Client: How does a binder grip a surface where acidic side chains surround a small patch of valine and tyrosine? That is the site on this bacterial glycine cleavage system H protein.

The target: MKPENYLFAESHEWANVADEGGDKVATVGISAHAVEALTDLVYMDLPDVGDTVTAGESFGEVESVKATSDMFSPVDGEIIAVNTDLPDNLETLNDDPYAAGWIIKVKLSSEDSLSKLMDFETYEKQCSE

The starting minibinder: HKIKNKKLRRRIIRQRVHPEVARLFGEFLREKELANGGLSEEERRLVLIRIMRETFKRIKAQV

The predicted pose of the binder on its target:
Amino acid sequence: MKPENYLFAESHEWANVADEGGDKVATVGISAHAVEALTDLVYMDLPDVGDTVTAGESFGEVESVKATSDMFSPVDGEIIAVNTDLPDNLETLNDDPYAAGWIIKVKLSSEDSLSKLMDFETYEKQCSE
Amino acid sequence: HKIKNKKLRRRIIRQRVHPEVARLFGEFLREKELANGGLSEEERRLVLIRIMRETFKRIKAQV
């Protein structure tokens, strides 16, 4: 699955924004590039539904055999869903980082932060250099 | 506050996990050396991943 309409942060998180019942909802995850760089994933710490996220602030953490990395929110809002099965099925991030590998869904409080994100083409070009 | 609590919880989990992994992994490697002359580098990596994942899962449920 290609994330052609997703938005990307420089820190490798993605956001897929959709309209849901009159609200703007961002699905958030980490890119295939981020997963490849981390290598063998062993642990993930997830936020709770109801938590507030701010663009650029950490919402959780992922750990591999060799490194620990924060995950930074690409958007502003309230977490309305968390992929609670993901920490017990970490291979999902390797297999399908842009769909099944979703991490949180955020009801946006503002769209102002979206203008600071890259489109897929720009992000892929930056990562291939 | 939630950020501080989550960081503290993560630190506590790691403090318990890392020594337990070291113990379990060391015991497993010693057992395999006695039985079959040890493990390849790839086999050691896969076993470590499995032990770490299971130990995190177990300790996280306790904290």

Consultant: It has to cover the greasy patch while accommodating carboxylates that are costly to take out of water. The binder's first helix faces target E61 and E63, and its second lies over target D40, V42 and Y43. All structures and binding changes here are computed, not measured.

Client: Binder H18, in the first helix, grazes target E63, and binder K60, in the second, grazes target Y43 and M44. Will H18Y/K60A let the binder engage more strongly?

Consultant: Yes, far more strongly in the prediction, making this mutant the incumbent, the design to build on. The tyrosine hydrogen-bonds to target E63, and the alanine rests against target Y43. Either swap could explain the gain.

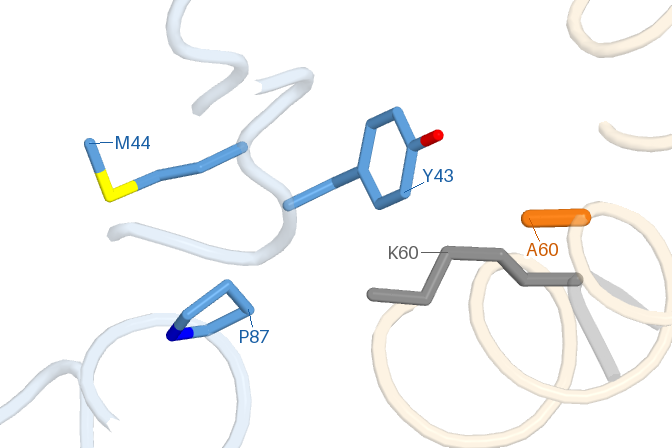
K60A near target Y43, M44 and P87, with the old side chain gray, the new one orange and target residues blue. The close-ups each come from a single predicted structure, whose polar contacts are dashed; a bond that most other predictions lack is treated as absent in the text.

Client: In the binder's second helix, R45 pairs with target D40, and F56 lies against target V42, Y43 and E63. Does R45K/F56Y hold on any differently?

Consultant: Yes, it is predicted to lose hold. Lysine keeps the salt bridge, while tyrosine hydrogen-bonds to target E63 but leaves V42. Binder M52 and A60 also lose target V65 and Y43, respectively. The lost packing probably outweighs the new bond.

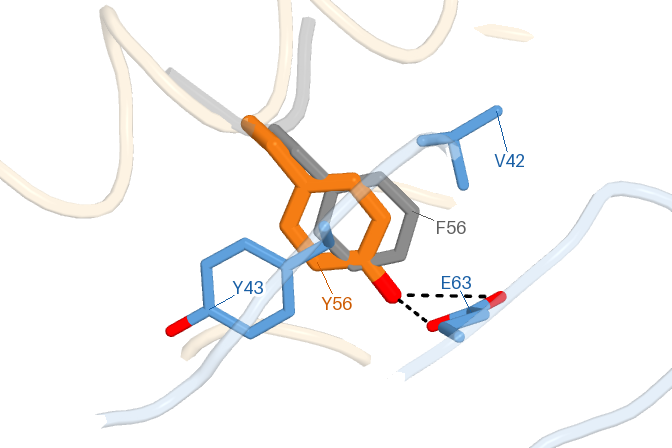
F56Y beside target V42, Y43 and E63.

Client: In the first helix, binder R9 forms a salt bridge with target D45, and binder R10 with target D45, E61 and D70. True or false: R9K/R10V changes binding very little.

Consultant: True, as modelled. The lysine finds no lasting partner and the valine only leans on target D45, but binder K7 picks up target E61 and D70, which may compensate. The incumbent stays.

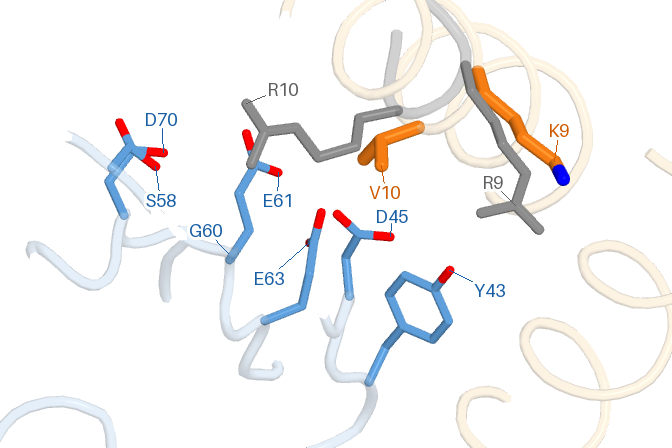
R9K/R10V with target residues including D45, E61 and D70.

Client: Binder R14, in the first helix, pairs with target E61 and E63. Binder R53, in the second, hydrogen-bonds to target L41's backbone and touches target V42. Is R14L/R53E likely to strengthen binding?

Consultant: No, predicted binding is far weaker. Those salt bridges and the backbone bond vanish, as does binder Y18's hydrogen bond. Removing two positive charges and adding a negative one plausibly suits this acidic surface poorly.

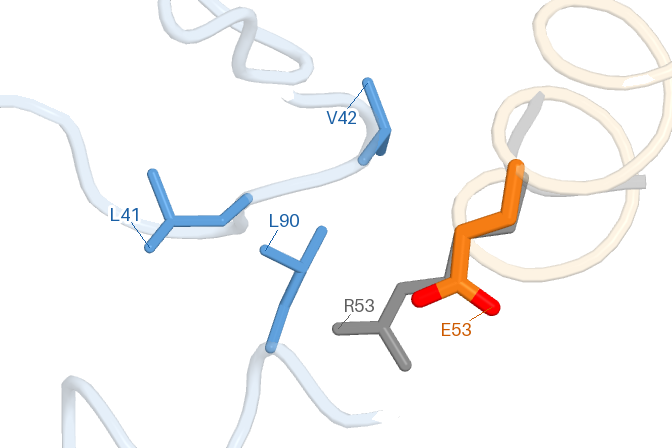
R53E near target L41, V42 and L90.

Client: Binder F56 covers the greasy patch, and its neighbour K57 pairs with target D88. With F56E/K57F, is binding tightened or loosened?

Consultant: Greatly loosened, by the look of the prediction. No reliable bound arrangement emerges, so I can only infer that a carboxylate on the patch and a missing positive charge are costly.

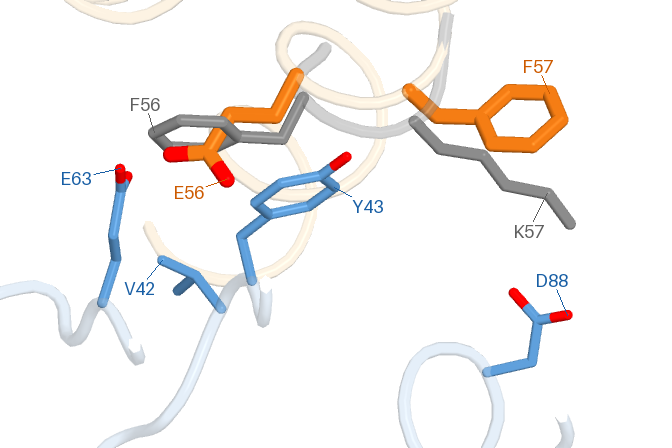
F56E/K57F with target V42, Y43, E63 and D88.

Client: I49L/F56P replaces that same ring and binder I49, which rests on target D40 from the second helix. Is this a stronger binder than the incumbent, or a weaker one?

Consultant: A much weaker one is predicted, with a placement too uncertain to read contacts from. Proline removes the ring and may distort the helix; leucine's share is unknown.

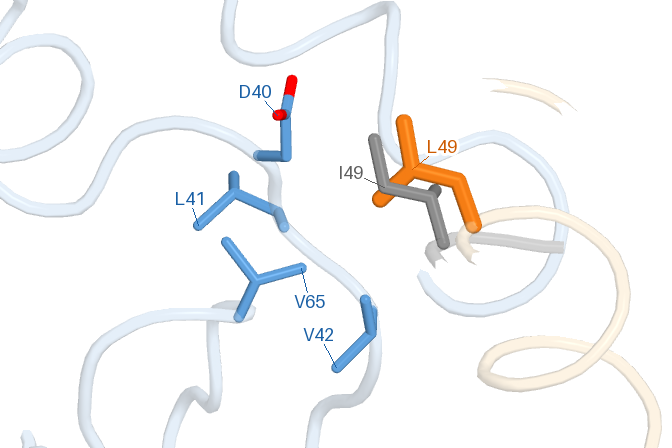
I49L with target D40, L41, V42 and V65.

Client: Binder R10 and R14 together reach target D45, E61, E63 and D70. Will R10Y/R14Y engage the target more strongly?

Consultant: No, less strongly, as computed. Binder Y10 spreads over target Y43, D45, E61 and T68 and hydrogen-bonds to E63, but binder Y14 only skims target E63 and T68. Since an earlier mutant tolerates losing R10, losing R14 is the likelier cause.

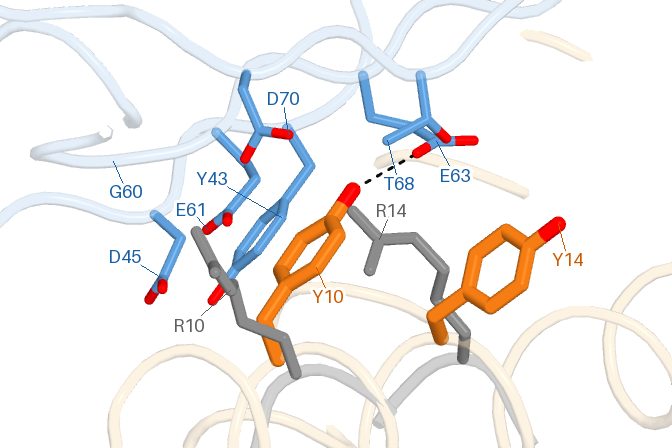
R10Y/R14Y with target residues including Y43, D45, E61, E63 and T68.

Client: Binder K6, in the first helix, pairs with target D48 and D51. If K6N/F56W replaces it and enlarges the ring on the patch, does the hold change?

Consultant: Yes, the modelled hold drops sharply. Asparagine loses both salt bridges and merely brushes target D45, while tryptophan keeps phenylalanine's partners. Lost charge, awkward bulk or both could be responsible.

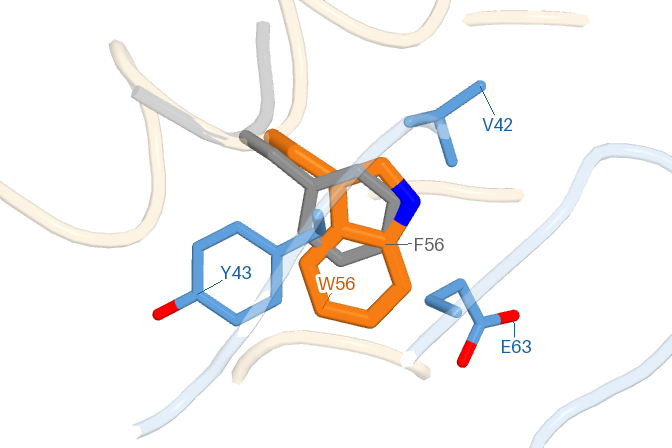
F56W against target V42, Y43 and E63.

Client: K6R/V47G changes that same lysine, plus binder V47, a second-helix residue with no stable target contact. True or false: binding changes very little.

Consultant: False; predicted binding improves, and this becomes the incumbent. The arginine pairs with target D51 alone and the glycine has no steady partner, so the contacts don't explain the gain.

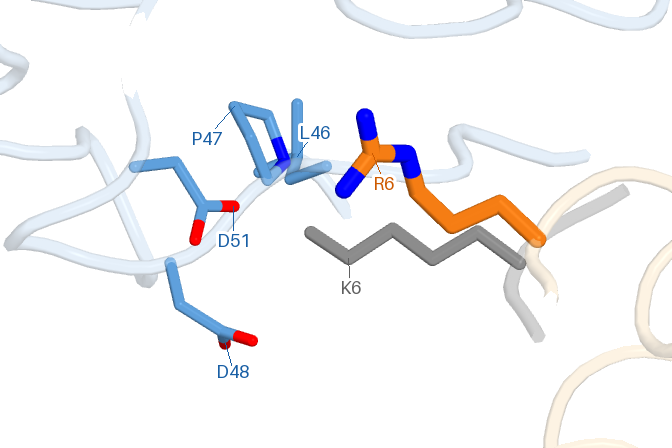
K6R near target L46, P47, D48 and D51.

Client: Binder F56 still sits on target V42, Y43 and E63. Is F56D alone likely to strengthen binding?

Consultant: No, it is expected to weaken it greatly. Aspartate hardly reaches target Y43, and binder A60 loses that ring too. A short, charged side chain presumably cannot cover the patch and is unwelcome near target E63.

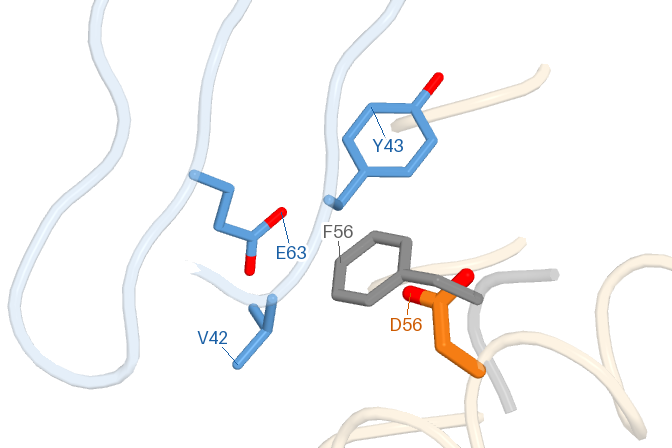
F56D beside target V42, Y43 and E63.

Client: Binder I49 leans on target D40. Does I49Y tighten or loosen binding?

Consultant: It loosens it greatly, in the prediction. Tyrosine adds contacts with target V42 and V65, but binder R53 loses its bond to target L41's backbone and pairs with target E91. The larger ring may crowd its neighbour out of position.

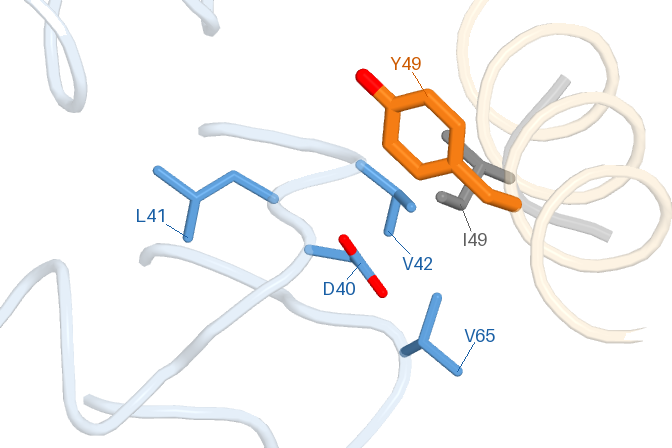
I49Y among target D40, L41, V42 and V65.

Client: Binder Y18 hydrogen-bonds to target E63, and binder R53 to target L41's backbone. Which describes Y18R/R53E: stronger than the incumbent, or weaker?

Consultant: Weaker, as modelled. The arginine settles on no target residue, and the glutamate keeps only the contact with target V42. Losing both hydrogen bonds is a likely reason, though neither swap is isolated.

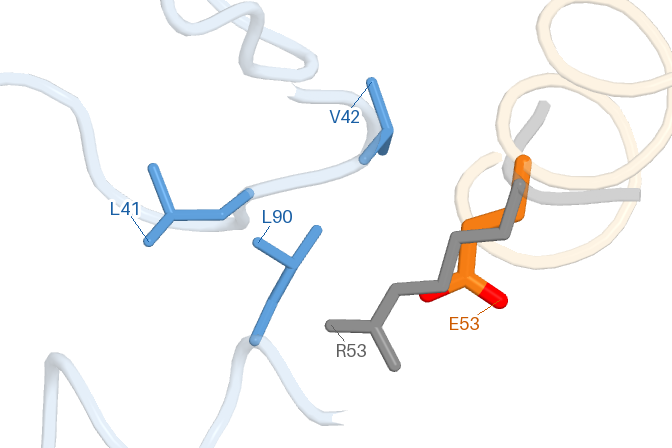
R53E with target L41, V42 and L90.

Client: Binder T55, in the second helix, has no consistent target contact. Will T55A make the binder engage more strongly?

Consultant: No, about as strongly, by prediction. Alanine has no partner either, so the position seems to contribute little directly. The swap is not kept.

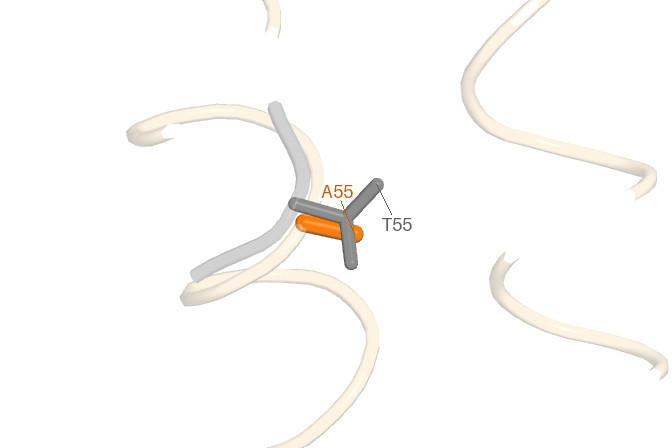
T55A, with no target residue close enough to draw.

Client: Binder F28, in the first helix, lacks a steady target partner, while binder I49 touches target D40. Does F28W/I49V hold on any differently?

Consultant: Not really; the computed hold is about the same, and the incumbent stays. Tryptophan remains off the interface, and valine still meets target D40, apparently doing isoleucine's job with one carbon fewer.

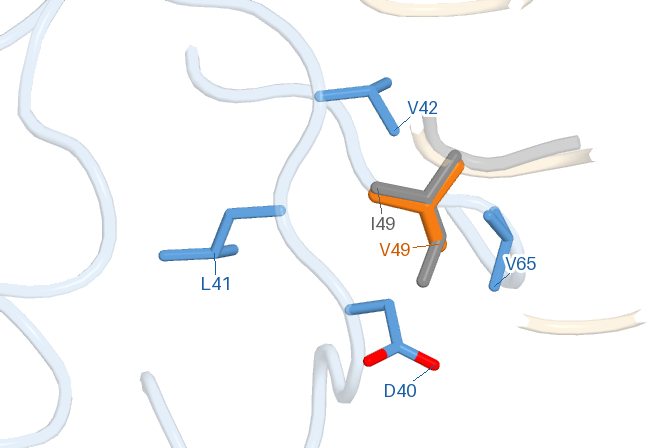
I49V near target D40, L41, V42 and V65.

Client: Binder L34 and N36, late in the first helix, make no lasting target contact. True or false: L34E/N36G changes binding very little.

Consultant: True, in the prediction, and neither swap is kept. Binder R6 gains bonds to target D48 and L46's backbone, but the new residues stay off the interface, which may be why this added acid is tolerated.

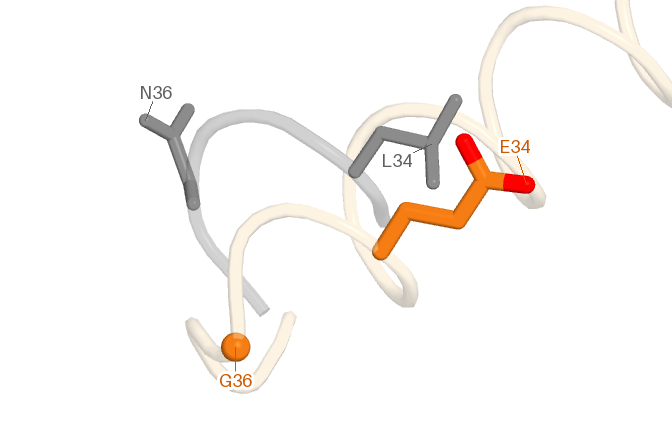
L34E/N36G, with no target residue near enough to show.

Client: Binder R10 lies against target D45 and E61, forming salt bridges with both and with target D70. Is R10M likely to strengthen binding?

Consultant: Yes, the prediction favors it, and it becomes the incumbent. Methionine fits against target Y43, D45 and E61, binder K7 takes over target E61 and D70, and binder R14 gains packing with target T68. K7 does likewise in the valine mutant, so methionine's longer reach to target Y43 may be the difference. Tyrosine reaches it too, but that mutant also lacks binder R14.

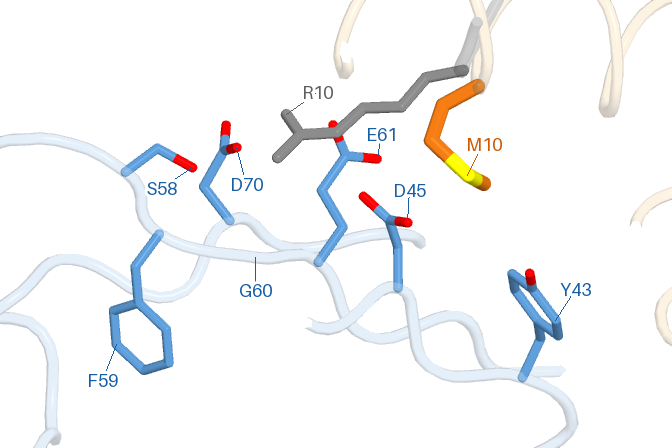
R10M with target residues including Y43, D45, E61 and D70.

Client: Which design ranks best overall?

Consultant: The one carrying K6R/M10 in its first helix along with the other retained swaps, in full K6R/R10M/H18Y/V47G/K60A. It is predicted to bind far better than the start, with a confidently modelled interface.

Its sequence: HKIKNRKLRMRIIRQRVYPEVARLFGEFLREKELANGGLSEEERRLGLIRIMRETFKRIAAQV

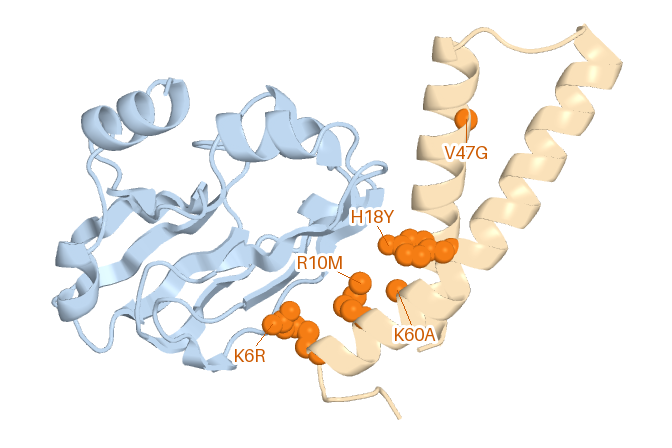
The final complex, with the target pale blue, the binder pale orange and side chains that differ from the start as orange spheres.

Client: What does this target want from a binder?

Consultant: The predictions favor a nonpolar centre with positive charges around it. On the binder's second helix, that means phenylalanine at 56 over target V42 and Y43, flanked by binder M52 and A60, and a modest branched residue, isoleucine or valine, at 49. Binder R53 bonds to the target backbone, while binder R45 and K57 meet target D40 and D88.

On the first helix, they favor methionine at 10 and tyrosine at 18, with binder R6, K7, R9 and R14 answering target D45, E61, E63 and D70. Support is most direct at binder positions 10, 49 and 56; the rest comes from paired swaps or contacts alone.

They disfavor replacing binder F56, especially with an acid, putting a bulky ring at 49, and combinations that remove R14 or put glutamate at 53. Extra contacts appear to be a poor trade when they displace the central packing or the backbone hydrogen bond.